The target was the DnaB-like helicase N-terminal domain-containing protein from Pseudomonas.

Target sequence: MSLLDLVPPHSIEVEQGVIGGLLLDNSAWDLVADMLSAGDFFRRDHRMIYQAIEKLAARGSPIDVVTVFECLDEPDEAGGVG

Starting nanobody, numbered sequentially along the chain: QVQLQESGGGLEQAGDSLRLSCAASGLTDSDYDAGWFRQAPGKEREFVAYIMADLGLTYYTNSVKGRFTISRDNAKNTVYLQMNSLKPEDTAVYYCARRRGVAGVRRESAYDYWGQGTQVTVSS

Computed backbone of the complex, before any changes:
């Protein structure tokens, strides 16, 4: 288990590294999901991308740039919130 | 005030390449993402490509994937669309646009600033 996997994000650069790593290697999700939630990300865009990754993982879908942005373009199931 | 200006449009033959540029002025926040849209005669404006300012992640509409590349030069505050293997169906006015946030990158309504457009015409 790497040191990065044990430390919650606390800089923009670390948040970028976590998201980038998950997009490159989906097997990292099994480890990261136990350590981080979307609320641990300071930047709103990073939280939204992480939430999309959570949804994709729950569905058993591949996690990559394409699927993430398609997930972020989906209308909310209950009609969305502002 | 923010202004976006596209350039590089023109008449090309199928199979040719063309690079569009979009220079921004008055845009001081480096967190603005960029997109390219296009509108063929008689059709609605459609999404082409997106690039995220922060992570550099890119997303493309399926019909241009593998042929078009969006990129940016932060020092010049300029976004590019490299268009390879052009097809007659790529004929359209191409618009650059800037936005914040990552939801709805294909939706026109998510973009705050728009350029005037540049014509690309591809003959067979």
């Amino acid at each position: 288990m790497s040191l990065l996997d044990l430390v919650p994000p606390h800089s923009i650069e670390v948040e970028q590294g976590v998201i980038g790593g998950l997009l490159l290697d989906n097997s990292a999700w099994d480890l990261v999901a136990d350590m981080l939630s979307a609320g641990d990300f300071f930047r709103r865009d990073h939280r939204m991308i992480y939430q999309a990754i959570e949804k994709l993982a729950a569905r058993g879908s591949p996690i990559d740039v394409v699927t993430v942005f398609e997930c972020l373009d989906e209308p909310d199931e209950a009609g969305g919130v502002g | 005030q923010v202004q976006l200006q596209e350039s590089g449009g023109g008449l090309e033959q199928a199979g040719d390449s063309l690079r569009l540029s979009c220079a921004a002025s008055g845009l001081t926040d480096s967190d603005y993402d960029a997109g390219w849209f296009r509108q063929a005669p008689g059709k609605e404006r459609e999404f082409v490509a997106y690039i995220m300012a922060d992570l550099g992640l890119t997303y493309y509409t399926n019909s241009v994937k593998g042929r078009f590349t969006i990129s940016r030069d932060n020092a010049k505050n300029t976004v590019y669309l490299q268009m390879n293997s052009l097809k007659p169906e790529d004929t359209a006015v191409y618009y650059c646009a800037r936005r914040r946030g990552v939801a709805g990158v294909r939706r026109e309504s998510a973009y705050d600033y728009w350029g005037q457009g540049t014509q690309v015409t591809v003959s067979s």

All structures and effects below came from computer prediction, and none was confirmed by experiment.

The first design carried L55F in CDR2 and was predicted to bind much more weakly than the starting nanobody. Leu55 had packed against the target's Gln16 and Ile19, and phenylalanine still touched both. The damage appeared next door, where the binder's Asp54 lost its hydrogen bonds to the target's Gln16 and His46, along with its packing against Arg43. The larger, rigid ring probably fitted only by pushing its neighbor out of position.

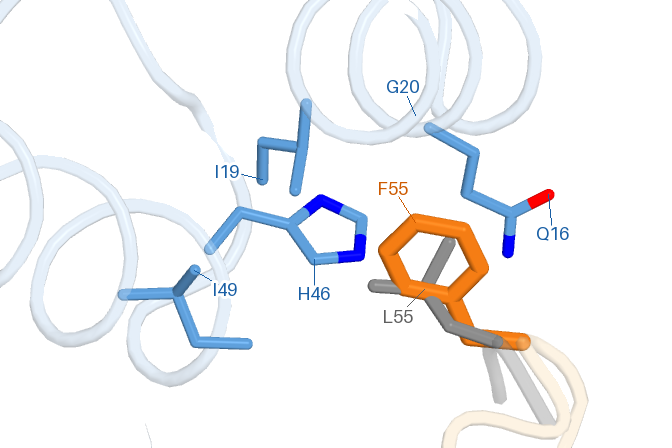
L55F near the target's Gln16, Ile19 and His46, with the old side chain in gray, the new one in orange and target residues in blue. In every panel, a dashed line is a polar contact in that particular model; a bond that most other predictions lack is treated as absent in the text.

With D54Y, also in CDR2, predicted affinity decreased sharply. Asp54 had formed a salt bridge with the target's Arg43 and hydrogen bonds with Gln16 and His46, a cluster well suited to a short, negatively charged side chain. The tyrosine variant yielded no reliable complex, so its contacts could not be read. Losing the charge and adding a bulky ring could both have contributed.

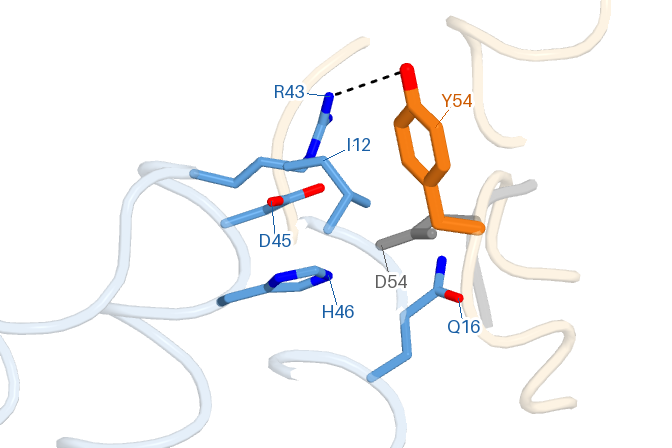
D54Y with the target's Gln16, Arg43, Asp45 and His46.

L57Y, further along the same loop, scored far below the starting design. Leu57 had rested on a hydrophobic patch made of the target's Leu23, Val65 and Phe69. With tyrosine there, the prediction did not settle on a binding mode. A likely reason was that the patch suited a compact aliphatic group and had little room for a long ring ending in a polar hydroxyl.

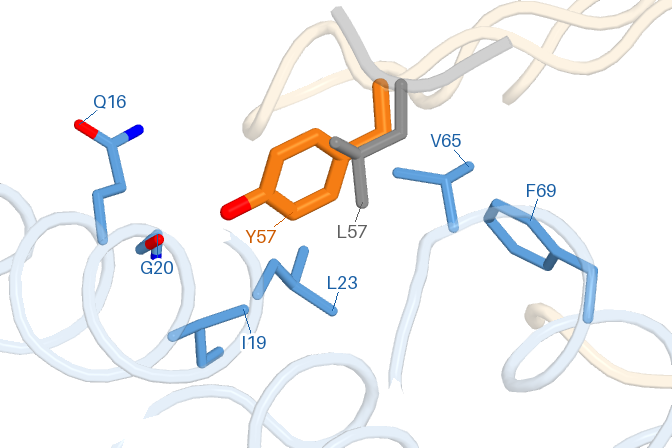
L57Y beside the target's Leu23, Val65 and Phe69.

The predicted effect of A110R, in CDR3, was positive, and this design became the current lead. Neither alanine nor arginine made a consistent contact with the target, so the contacts did not explain the gain. Added positive charge might have complemented an acidic target, or the arginine might have influenced the shape of the loop, but both ideas remained conjecture.

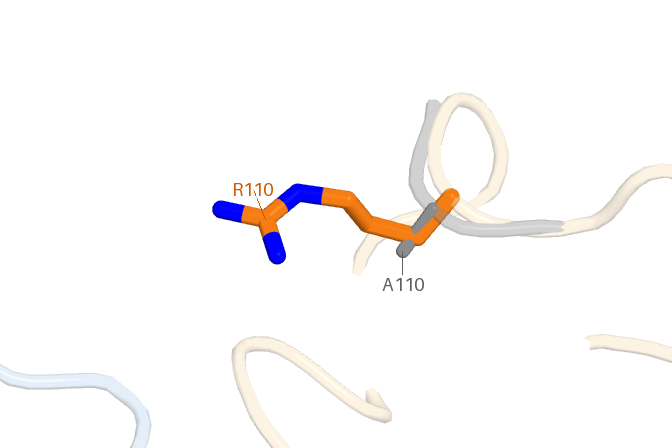
A110R, with no target residue near enough to be drawn.

R106H, made on that lead, left predicted affinity essentially unchanged and was not kept. Arg106 in CDR3 had packed against the target's Asp73 and formed a salt bridge with it. Histidine preserved the packing and offered a hydrogen bond instead. A polar partner for Asp73 was apparently enough here, even without a full positive charge.

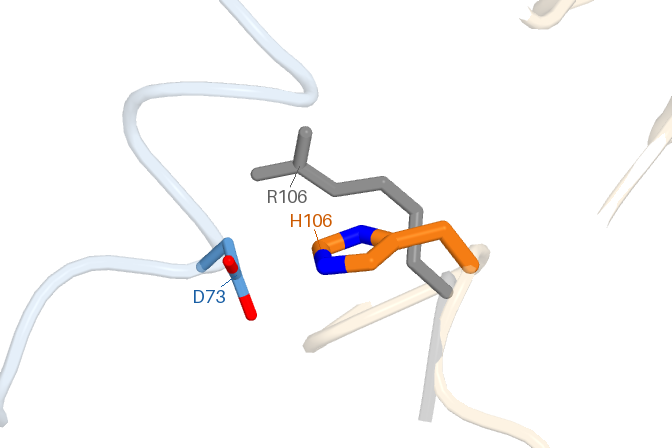
R106H next to the target's Asp73.

The design with A103Y in CDR3 was predicted to bind more tightly and took over as the current lead, with Arg110 retained. Ala103 had only grazed the target's Met48 and Leu72. Tyrosine packed against Leu72 and made a hydrogen bond to the backbone of Glu74, in the loop just beyond that helix. The gain plausibly came from filling an underused spot with a side chain that offered both a hydrophobic face and a polar tip.

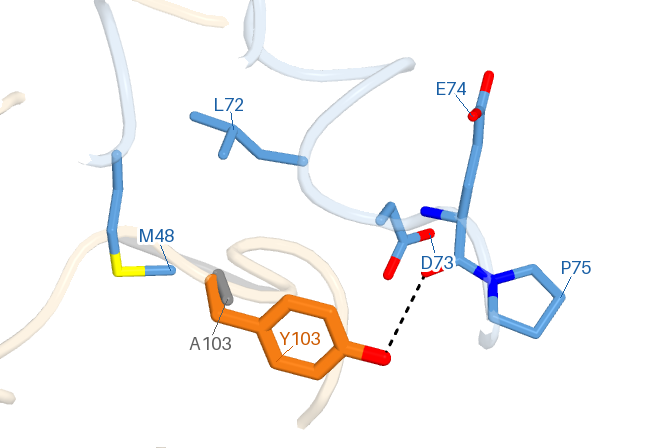
A103Y among the target's Met48, Leu72, Asp73, Glu74 and Pro75.

At the neighboring CDR3 position, V102R scored far below the current lead. Val102 had been nestled among the target's Asp45, Met48, Phe69 and Leu72, and no dependable placement was found for the arginine variant. Asp45 might have looked like a salt-bridge partner, but the rest of the site was nonpolar. A long, charged side chain was probably too hard to accommodate in the space that valine had filled.

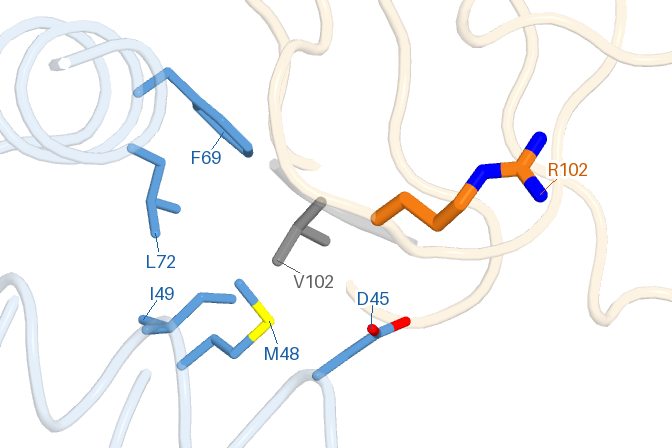
V102R laid onto the earlier design's pose, with the target's Asp45, Met48, Phe69 and Leu72.

Y59F in CDR2 had a neutral predicted effect, so the lead kept its tyrosine. Tyr59 had packed against the target's Val66, Phe69 and Glu70 and formed a hydrogen bond with Glu70. Phenylalanine lost that bond but retained all the packing. Because the two residues differ only by a hydroxyl, this was a clean comparison, and it suggested that the hydrogen bond added little.

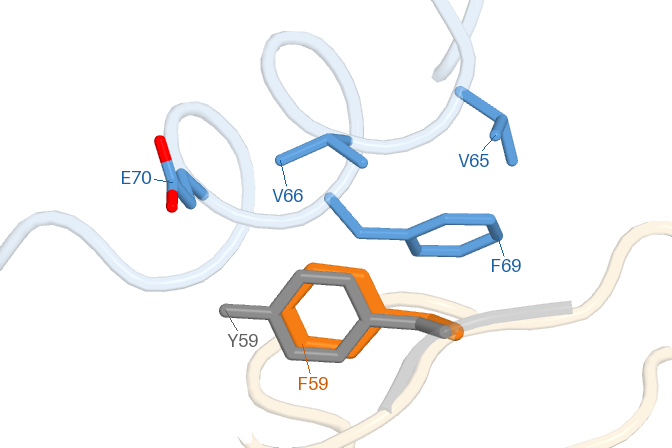
Y59F against the target's Val66, Phe69 and Glu70.

In CDR1, D31S scored about level with the current lead and was not carried forward. Asp31 had formed a salt bridge with the target's Arg43, which serine hardly reached. Exposed salt bridges often contribute little because water competes for both charges. Arg43 also had another acidic partner in the binder's Asp54, which may have made Asp31 dispensable.

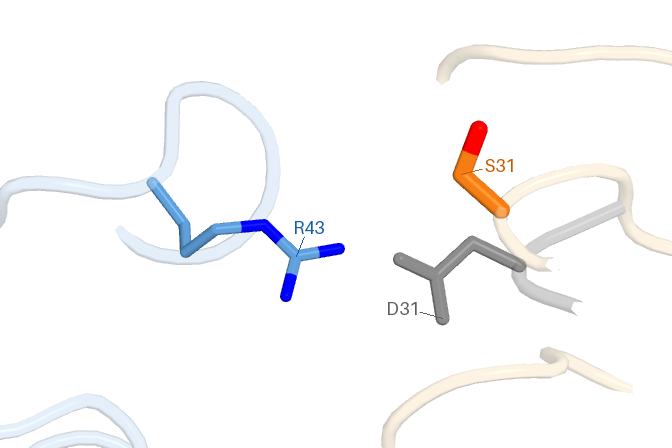
D31S near the target's Arg43.

G101D, in CDR3, brought a large decrease in predicted affinity. Gly101 had made only glancing contact with the target's Asp45, whereas aspartate gained a salt bridge with Arg44. The binder's Met52 and Tyr103 also picked up packing against Asp45 and Met48, respectively. However, its Asp54 ended up close to the like-charged Asp45 and stopped packing against His46, and Asp31 lost its bridge to Arg43.

Since the Asp31 bridge had already looked expendable, the disturbance around Asp54 was the more likely cost, perhaps along with the loss of glycine's backbone freedom. A new salt bridge did not guarantee a better interface.

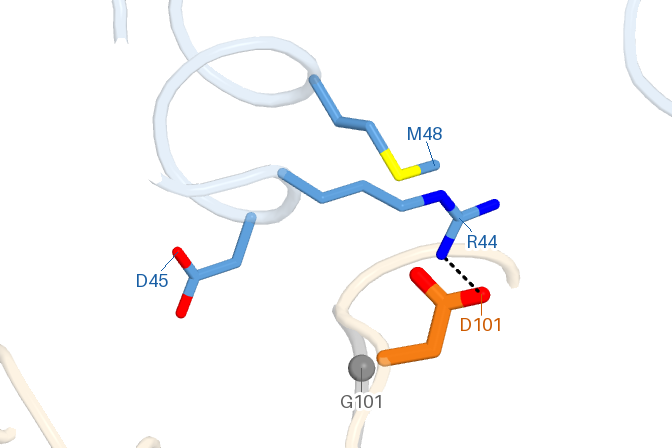
G101D with the target's Arg44, Asp45 and Met48.

The T58L design, changed in CDR2, was inferior to the current lead by the score. Threonine and leucine each only brushed the target's Val65, so the contacts gave no explanation. Threonine favors extended backbone conformations, and it may have helped to position the binder's Leu57 and Tyr59 on either side.

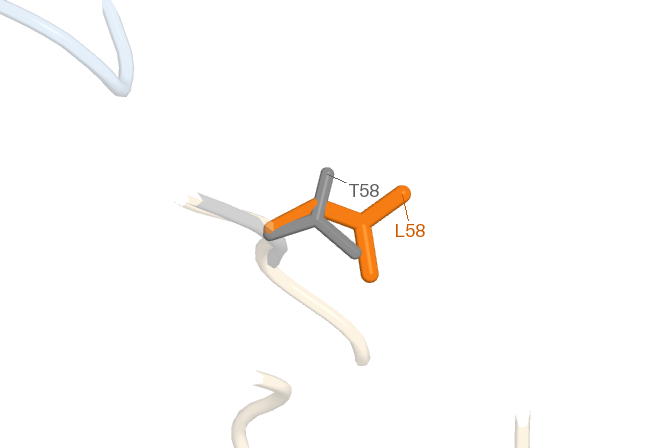
T58L, shown without target residues because none lay close enough.

Back in CDR3, Y103G was predicted to bind far more weakly than the current lead. The change removed the side chain that had packed on the target's Leu72 and bonded to the backbone of Glu74, and the resulting complex was too uncertain to interpret. Those losses were unlikely to be the whole story, because earlier designs had docked with only alanine here. Glycine, next to the binder's Gly104 and close to Gly101, may also have left the loop too flexible.

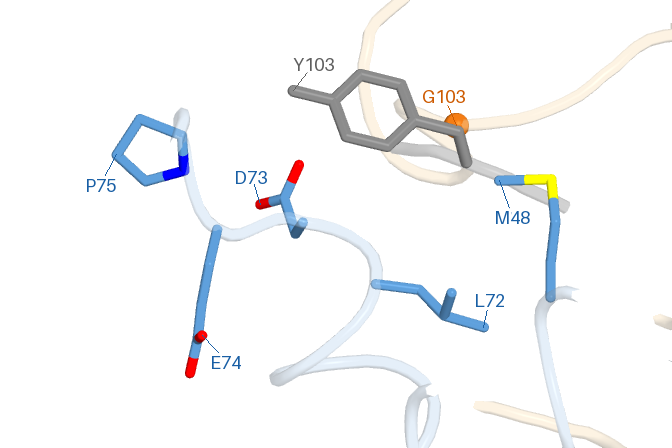
Y103G laid onto the earlier design's pose, near the target's Met48, Leu72 and Glu74.

L57Y was then tried on the lead containing Tyr103 and Arg110, and its predicted effect was strongly negative. Leucine had still been packing against the target's Leu23, Val65 and Phe69, and tyrosine again gave no trustworthy pose. The gains in CDR3 did not compensate, which supported the idea of a poor local fit at this CDR2 position.

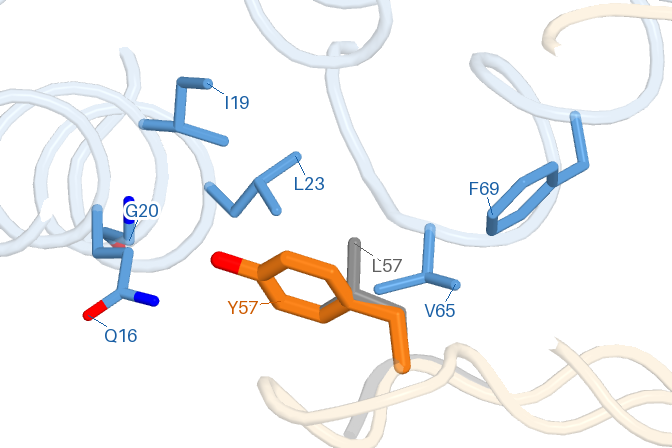
L57Y laid onto the earlier design's pose, with the target's Leu23, Val65 and Phe69.

Predicted affinity held roughly steady with G104Q in CDR3, and the lead stayed as it was. Gly104 had made a backbone-to-backbone hydrogen bond with the target's Leu72. Glutamine kept this bond and added packing against Asp73, while the binder's Tyr103 gained contact with Met48. In exchange, Arg106 stopped packing against Asp73, and Arg107 lost both its salt bridge and its hydrogen bond to that residue. The gains and losses seemed to cancel.

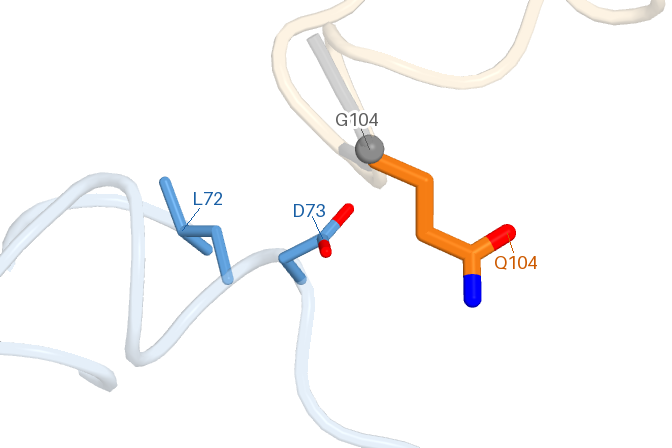
G104Q beside the target's Leu72 and Asp73.

R107P, also in CDR3, scored far below the current lead. Arg107 had held the target's Asp73 through a salt bridge and a hydrogen bond to its backbone, and the proline variant could not be placed with confidence. The G104Q design had lost the same interactions at little net cost, although it had gained others. Proline therefore probably did additional harm, since it restricts the backbone, lacks an amide hydrogen and could have distorted the loop.

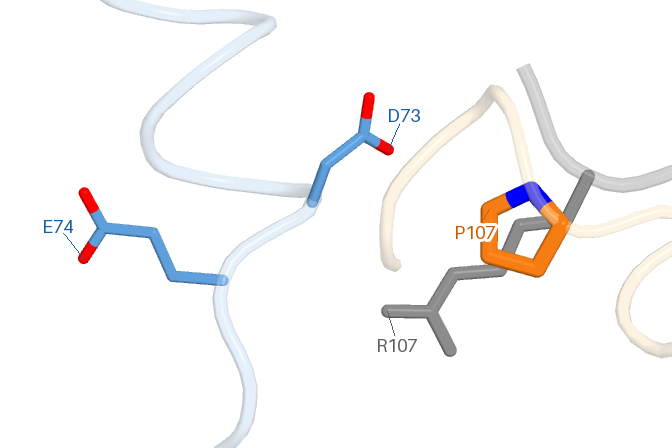
R107P near the target's Asp73 and Glu74.

The design carrying V105F in CDR3 was predicted to bind much more weakly. Val105 had packed against the target's Phe69, and phenylalanine touched both Phe69 and Asp73. The effects spread to CDR2, where Met52 gained contact with the target's Phe69 and Leu55 with His46. Meanwhile, Asp54 lost its salt bridge to Arg43 and its packing on His46, and Leu57 came away from Leu23. The larger ring seemed to act as a wedge, shifting the binder at the expense of better contacts.

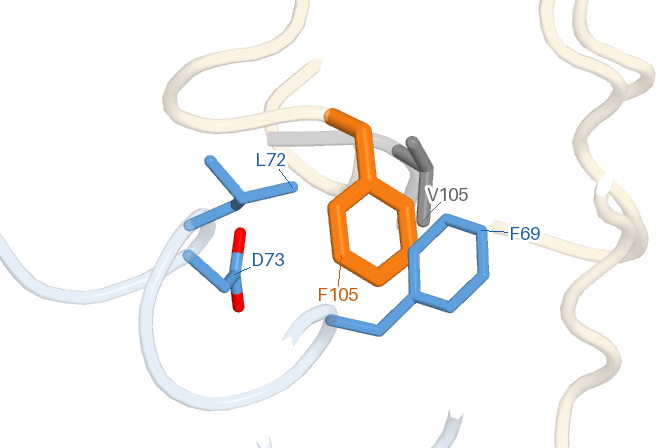
V105F with the target's Phe69, Leu72 and Asp73.

With Y59D in CDR2, predicted affinity decreased greatly. Tyrosine had covered the target's Val66, Phe69 and Glu70, but aspartate scarcely reached Phe69. CDR3 loosened too, as Gly104 lost its backbone bond to the target's Leu72 and Arg106 lost its hold on Asp73. Given that phenylalanine had been tolerated, the ring's packing was probably what mattered here, and a negative charge near Glu70 may have added to the penalty.

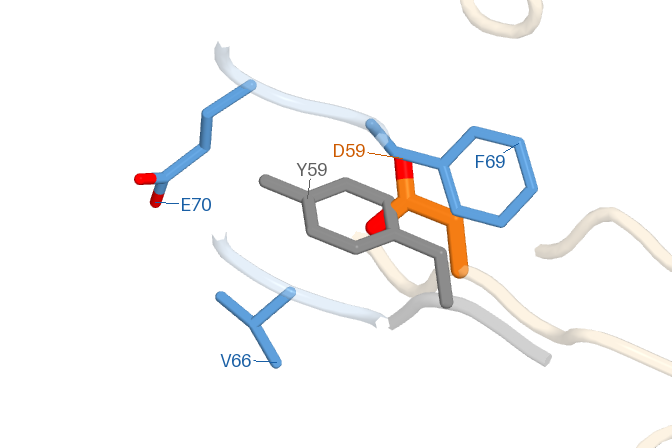
Y59D beside the target's Val66, Phe69 and Glu70.

The best design overall combined A110R and A103Y. It had a confidently modelled interface and was predicted to bind much more tightly than the starting nanobody.

Final sequence: QVQLQESGGGLEQAGDSLRLSCAASGLTDSDYDAGWFRQAPGKEREFVAYIMADLGLTYYTNSVKGRFTISRDNAKNTVYLQMNSLKPEDTAVYYCARRRGVYGVRRESRYDYWGQGTQVTVSS

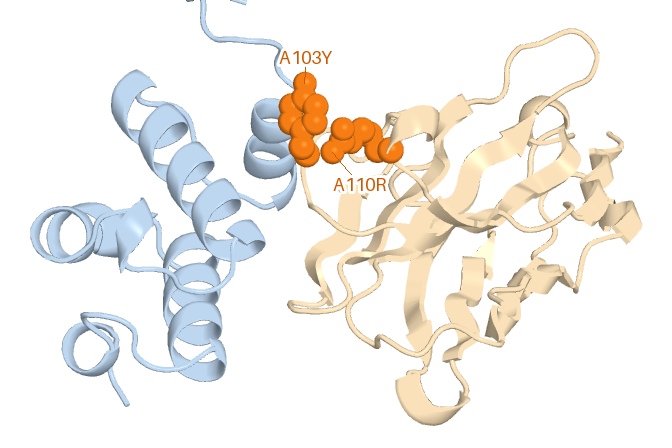
The whole final complex, with the target in pale blue, the binder in pale orange and the side chains that differ from the start as orange spheres.

Taken together, the predictions favored a closely fitted hydrophobic center. The binder's Leu55 lay against the target's Gln16 and Ile19, Leu57 against Leu23, Val65 and Phe69, Val102 against Met48, Phe69 and Leu72, and Val105 against Phe69. These positions did best with their compact aliphatic side chains. Aromatic rings were favored at binder position 59, where tyrosine and phenylalanine performed alike, and at 103, where tyrosine reached the target's Leu72 and the backbone of Glu74.

On the polar side, the predictions favored a short acid at binder position 54, facing the target's Gln16, Arg43 and His46, and polar or basic partners for the target's Asp73, supplied by Arg106 and Arg107. Arginine was preferred to alanine at 110, though it made no steady contact. Binder positions 31, 104 and 106 each tolerated the substitution tried.

The changes to avoid, by these predictions, were aromatic bulk at binder positions 54, 55, 57 and 105, arginine at 102, aspartate at 59 or 101, leucine at 58, and glycine at 103 or proline at 107. New contacts were a poor trade when they came with a disturbance of the network around the binder's Asp54.